# Minibinder variants against an Actinomycetes NAD(P)H-binding protein

The binder covers a largely hydrophobic helical patch, bordered by loops and charged side chains, on an NAD(P)H-binding protein from Actinomycetes. The target sequence may represent one domain of that protein.

Target: MKIIVFGATGGVGGHVVRQALDAGHRVTAVVRDPSRFDQRHPSLSVLTVPDLSALPDLEACDAVLSGVGPRGRKDGPVASTAVRGILRAMAAADIRRLVAVSAAPVGPVPEDETFLNRRLLLPFIGAVLRDVYADLTAMEQAMRDSGVEWTAVRPPKLVDKPVTREYRSVVGGNPRGGYSISRADTAHAMLAALDDAATVRQAVGVAY

Starting design, a helical minibinder of 70 residues: SESDEDDARLLPEAKAFLARLEADGKADPDGIRFMRKLITALENDDDDMLEDLFNAVMAGDKLREALDDQ

The predicted pose of the binder on its target:
Amino acid sequence: MKIIVFGATGGVGGHVVRQALDAGHRVTAVVRDPSRFDQRHPSLSVLTVPDLSALPDLEACDAVLSGVGPRGRKDGPVASTAVRGILRAMAAADIRRLVAVSAAPVGPVPEDETFLNRRLLLPFIGAVLRDVYADLTAMEQAMRDSGVEWTAVRPPKLVDKPVTREYRSVVGGNPRGGYSISRADTAHAMLAALDDAATVRQAVGVAY
Amino acid sequence: SESDEDDARLLPEAKAFLARLEADGKADPDGIRFMRKLITALENDDDDMLEDLFNAVMAGDKLREALDDQ
Repeated sequence: MKIIVFGATGGVGGHVVRQALDAGHRVTAVVRDPSRFDQRHPSLSVLTVPDLSALPDLEACDAVLSGVGPRGRKDGPVASTAVRGILRAMAAADIRRLVAVSAAPVGPVPEDETFLNRRLLLPFIGAVLRDVYADLTAMEQAMRDSGVEWTAVRPPKLVDKPVTREYRSVVGGNPRGGYSISRADTAHAMLAALDDAATVRQAVGVAY
Repeated sequence: SESDEDDARLLPEAKAFLARLEADGKADPDGIRFMRKLITALENDDDDMLEDLFNAVMAGDKLREALDDQ
């Protein structure tokens, strides 16, 4: 496939680029600062875009993958701002497939006995992270409202481990007891969604 | 920012809640450890720890393991 990857210098986005190239895809990596992106491959092109709210015309491609998200709770609405720019550019180029990284807390709260015993802790941590998850919720809503063939991949805590392809995935929910997944396996799940019609217009929770 | 103002409002409430848990001889030890880590993360503006704590609570039965891993 020919794919465009946003957030390519990020942890998840970098793994998407590497894995897509290894799978034989042609990749355009969109970066703010090309000095921070050192991947090289015959099928890799690099597009420098300083501001995702004002994207240039995109080349024709089969799918867009986005690893753009806030790095911290004080970054402002990075994910929703970026996805609105991406969606406008996709509409102008008649690109219909989007896979974006979101987060498990945007998804449904687990309803097991252990969680019910710990629910009094949620008000404190939920208030602290309100803006981050409100941003990712707004990103998912923008994708839903756009009418594109979207998928939101929702990892919990991201860790740095090699790809294993051994993780749980739940369409429309989150895996029970899921605490972590690697950035590499999250990227694997994003690419796997391109071949899985069941993930179209769905969120997919992923975790070990 | 709004995050800084929210932290300033939450920190006294979190400290008061921790004090009540510590005074209760039957409080869940993992809840006490969670609140201590939360207060420390707020005081240090440690966003990675805050995110880790949220995912730990959501993990439920793995909370102790997640707290030990931090």

All structures and binding effects here are computed rather than measured, and may be mistaken. Each candidate is built on and compared with the reference, the best design so far, initially the starting design. Changed residues belong to the binder, and the partners they contact belong to the target.

## D52Q + D69Q

D52 in helix 3 forms a salt bridge with target K157, which loop residue D69 only grazes. Changing both to glutamine is predicted to impair binding. No reliable pose emerges. Lost charge near K157 may contribute, but there are no contacts to confirm a cause.

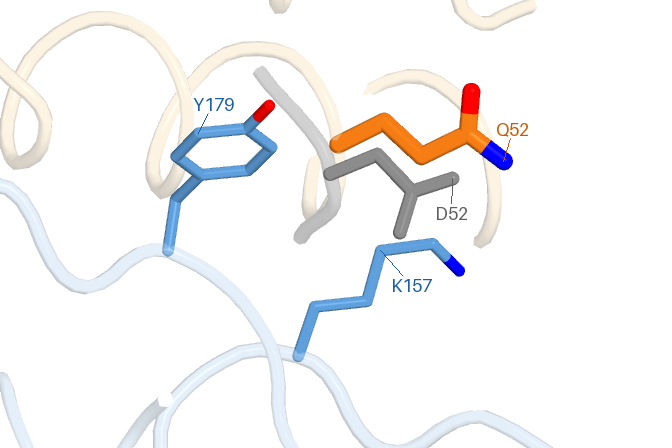
D52Q beside target K157 and Y179, with the old side chain in gray, the new one in orange and target residues in blue. Each close-up shows one of several predicted models, with close polar atoms joined by dashes; some don't hold up in repeat predictions, and the text doesn't count them.

## A14W + N55S

A14 in helix 1 rests on target F124, while N55 in helix 3 meets P156, K157 and Y179. The pair is predicted to be tolerated, and the reference stays. W14 reaches V128 as well as F124; S55 hydrogen-bonds to the K157 backbone but leaves P156 and Y179. Gains and losses may cancel.

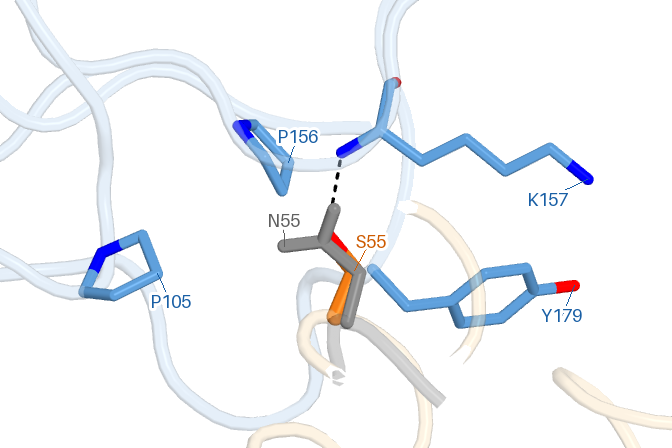
N55S with target P105, P156, K157 and Y179.

## F54P + A66G

F54 in helix 3 sits among target P105, L122, I125, L129 and Y133, and A66 in helix 4 touches Y179. This candidate comes out behind in the prediction and cannot be placed with confidence. Proline and glycine both tend to destabilize helices, and removing the ring probably leaves a hydrophobic pocket underfilled.

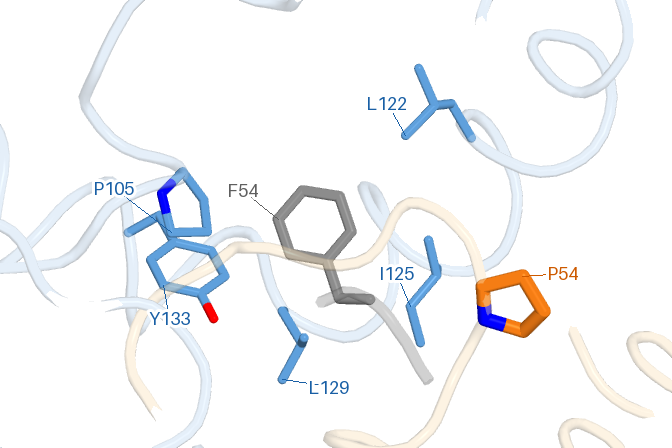
F54P, laid onto the reference pose, among target P105, L122, I125, L129 and Y133.

## F17G + D30A

F17 in helix 1 lies against target F124, and D30 in helix 2 pairs with R118. With both shortened, the design is predicted to bind worse. Its pose is uncertain, and the loss of either the aromatic contact or the salt bridge could be responsible.

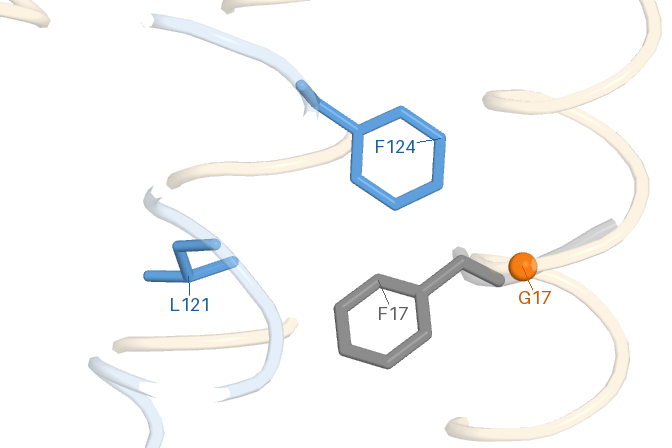
F17G near target L121 and F124.

## S3T + L63R

S3 in helix 1 contacts target K74, and L63 in helix 4 leans on R118. The candidate is less likely to bind, by the model, and has no dependable pose. An arginine near R118 may be repelled, although its effect is not separated from that of S3T.

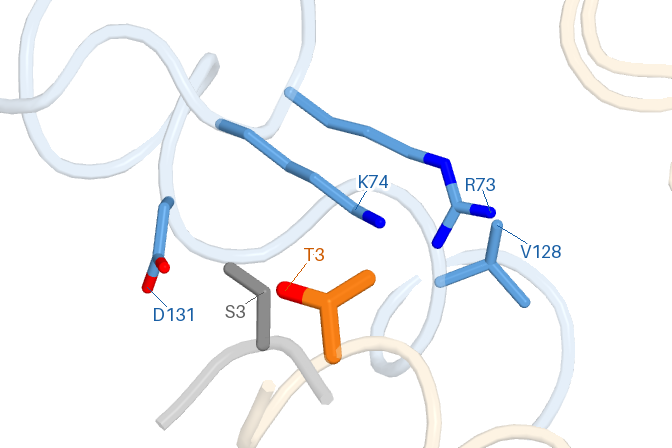
S3T with target R73, K74, V128 and D131.

## D30Q + D61L

D30 makes its salt bridge to target R118, while loop residue D61 touches T114. Replacing both is predicted to be damaging. The binder's placement is unresolved; removing two acids plausibly weakens its attraction to the area around R118.

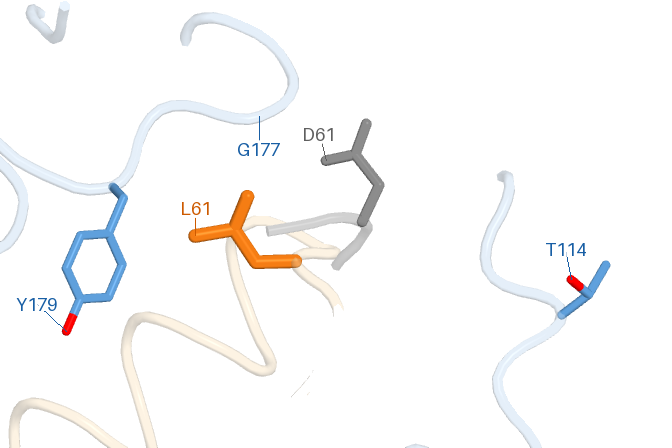
D61L near target T114, G177 and Y179.

## D7W + D69Y

D7 in helix 1 forms a salt bridge with target R73, and D69 sits at the edge of K157. The prediction is about level, so neither change is kept. The pose shifts, with W7 lying against R73 and V132 and Y69 finding no steady partner. New packing may offset the loss of salt bridges to R73 and R130.

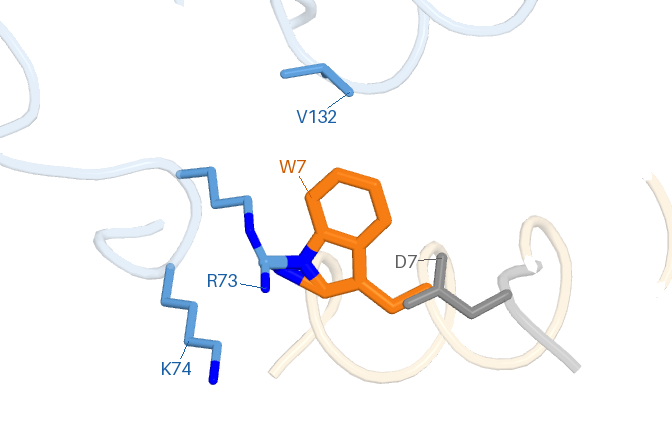
D7W with target R73, K74 and V132.

## L38F + E51F

L38 in helix 2 touches target F124, while E51 in helix 3 hardly reaches L129 and Y133. Together the changes are predicted to improve binding greatly, and this candidate becomes the reference.

F38 spans F124, I125 and V128, and F51 fits against G72, R73, L129 and V132. The rings probably fill out the hydrophobic interface, one of them replacing a charge poorly suited to it. Neither can be credited alone.

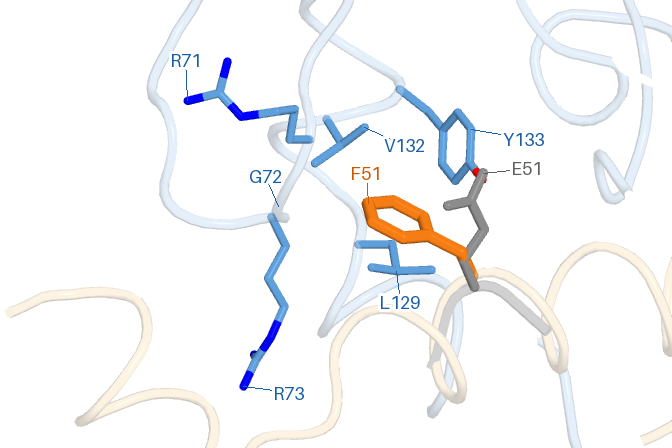
E51F among target R71, G72, R73, L129, V132 and Y133.

## A14R + D52E

A14 faces target F124, and D52 pairs with K157. This candidate falls far behind in the prediction, with no trustworthy pose. Tryptophan was tolerated at position 14, so arginine's charge is a likelier problem there than its size. The longer acid at 52 may also fit poorly.

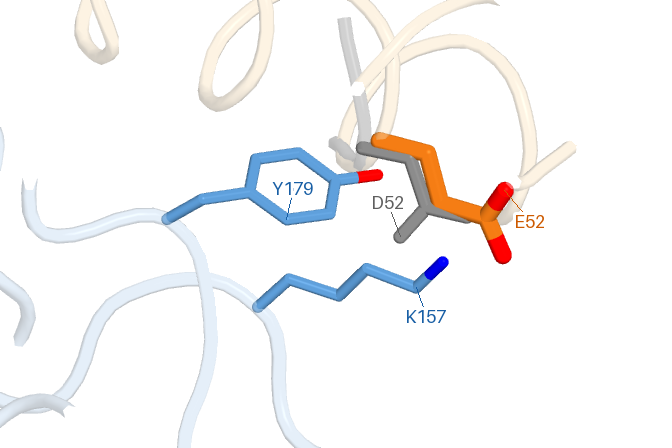
D52E beside target K157 and Y179.

## F38Q + F51Y

F38 covers target F124, I125 and V128, while F51 contacts G72, R73, L129 and V132. The more polar pair is predicted to bind worse. Q38 no longer reaches V128, and Y51 gains a hydrogen bond to the R73 backbone but loses G72. This suggests that nonpolar coverage matters more here than an added hydrogen bond.

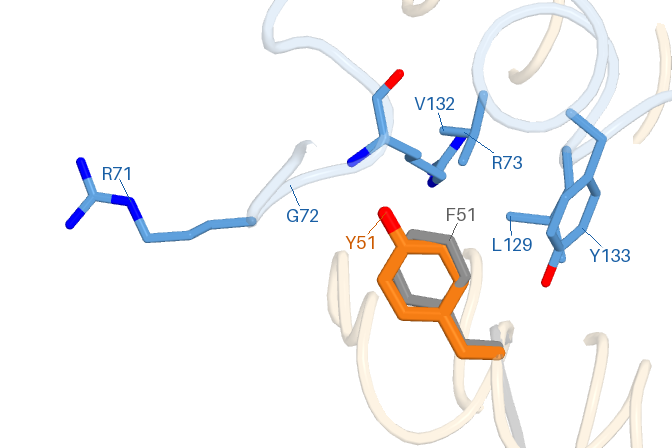
F51Y among target R71, G72, R73, L129, V132 and Y133.

## D6R + L63F

D6 in helix 1 forms a salt bridge with target R130, and in this reference L63 only brushes L121. The changes are predicted to be advantageous, and both are carried forward.

R6 pairs with D131, lies against A127 and hydrogen-bonds to its backbone, while F63 settles on R118 and L121. These gains apparently outweigh the cost of placing R6 near the like-charged R130.

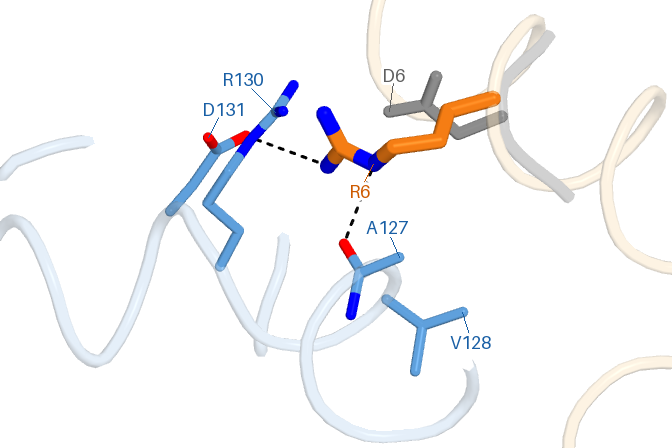
D6R with target A127, V128, R130 and D131.

## L53V + G60H

L53 in helix 3 touches target I125, and the backbone of loop residue G60 hydrogen-bonds to R118. By the model, the candidate is much less likely to bind. V53 scarcely reaches I125, which also loses contact with binder F34 and L50. H60 meets F115 but gives up the R118 bond. Looser central packing, a loop that needs glycine's flexibility, or both could explain the drop.

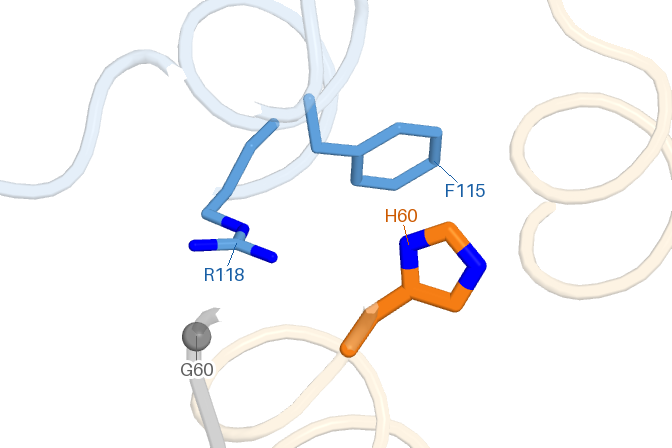
G60H near target F115 and R118, with the reference binder laid onto the new pose.

## G31N + F54M

G31 in helix 2 makes only marginal contact with target L121, and F54 occupies the pocket lined by P105, L122, I125, L129 and Y133. This pair comes out ahead in the prediction and joins the reference.

N31 hydrogen-bonds to R118 and the N117 backbone and rests on L121. M54 keeps the pocket contacts except L122. The new polar bonds may supply the gain, though flexible methionine could also suit the pocket.

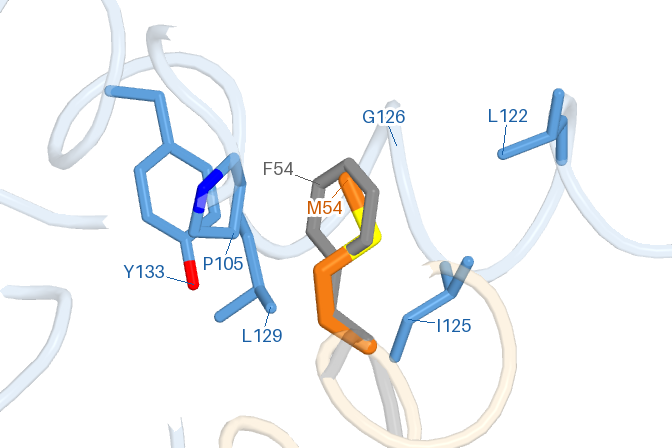
F54M among target P105, L122, I125, G126, L129 and Y133.

## F17I + A59R

F17 contacts target F124, and A59 in helix 3 contacts Y179. The changes are predicted to impair binding. I17 still meets F124, while R59 lies along G177, G178 and Y179 and hydrogen-bonds to the G177 backbone. Binder K62 and E65 lose their hold on that loop, so arginine may be crowding them out. The missing ring at 17 could matter too.

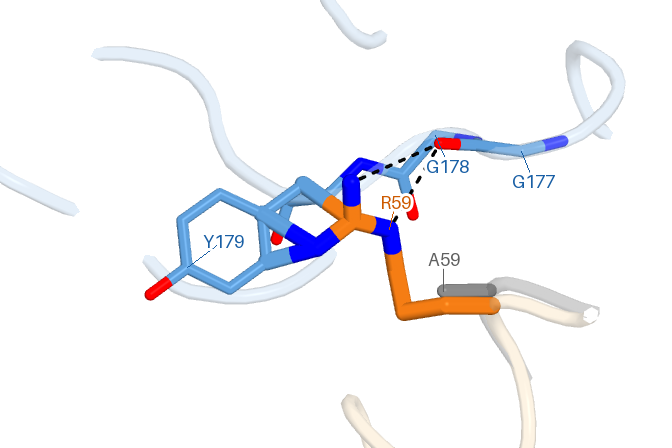
A59R beside target G177, G178 and Y179.

## D52Q + Q70W

D52 holds its salt bridge to target K157, which the terminal Q70 just skims. Predicted binding is essentially unchanged, and the reference stays. Q52 still touches K157 and W70 remains peripheral. Binder D48 now pairs with the lysine, which may compensate for the lost charge.

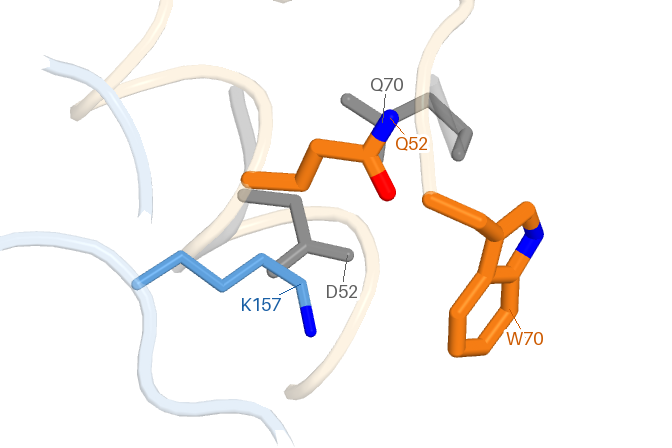
D52Q and Q70W with target K157.

## E13D + Q70K

E13 in helix 1 has only a glancing contact with target F124, as Q70 does with K157. The candidate comes out about even in the prediction and is not kept. Both new side chains stay on the fringe, probably explaining the neutral result, although binder D69 gains a salt bridge to K157.

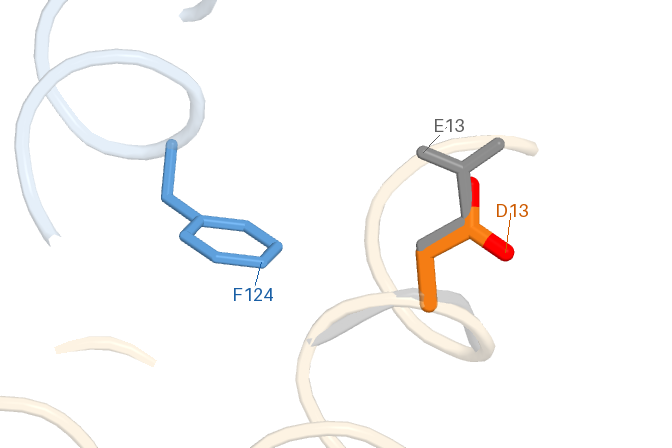
E13D near target F124.

## E65F + D69F

E65 in helix 4 and D69 both touch target Y179, and the D69 backbone hydrogen-bonds to K157. Two phenylalanines are predicted to be tolerated, without displacing the reference. F65 keeps Y179, and F69 spreads over K157, V159, Y179 and S180. The extra packing may merely balance the lost hydrogen bond.

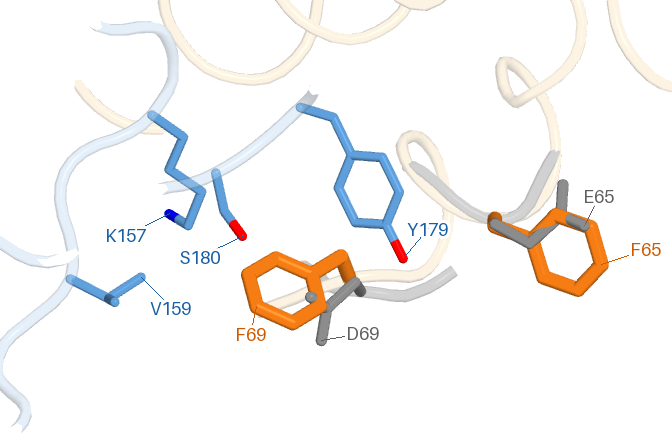
E65F and D69F with target K157, V159, Y179 and S180.

## L38F + E51F + D6R + L63F + G31N + F54M

The best design overall carries these six changes and is predicted to bind far better than the start, with a confidently modelled interface.

Final sequence: SESDERDARLLPEAKAFLARLEADGKADPDNIRFMRKFITALENDDDDMLFDLMNAVMAGDKFREALDDQ

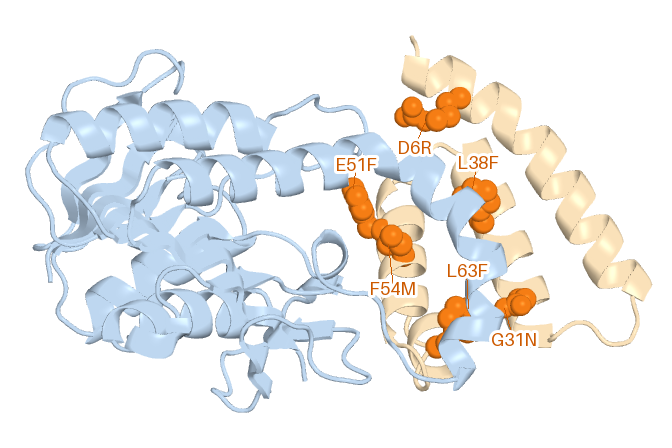
The final complex, with the target in pale blue, the binder in pale orange and side chains that differ from the start as orange spheres.

## What the target wants from a binder

The predictions favor broad nonpolar coverage of the target surface from L121 to Y133. Binder F38 and F51 supply aromatic bulk, M54 fills the pocket by target P105, and F63 covers target R118 and L121. Binder F17, F34, M35 and L50 complete this face.

At the rim, they favor matched polar groups: binder acids at 4, 7, 45 and 47 facing target R73 and K74, arginine at 6 reaching D131, and asparagine at 31 bonding to N117 and R118. An acid near target K157 may help, but it need not sit at 52. Larger side chains at binder 65, 69 and 70 bring no predicted gain.

The predictions disfavor candidates with more polar residues at binder 38 and 51, arginine at 14, 59 or 63, helix-weakening proline or glycine, smaller side chains at 17 or 53, or the loss of D30 or G60. Every candidate carries two changes, so these preferences for single positions remain inferences.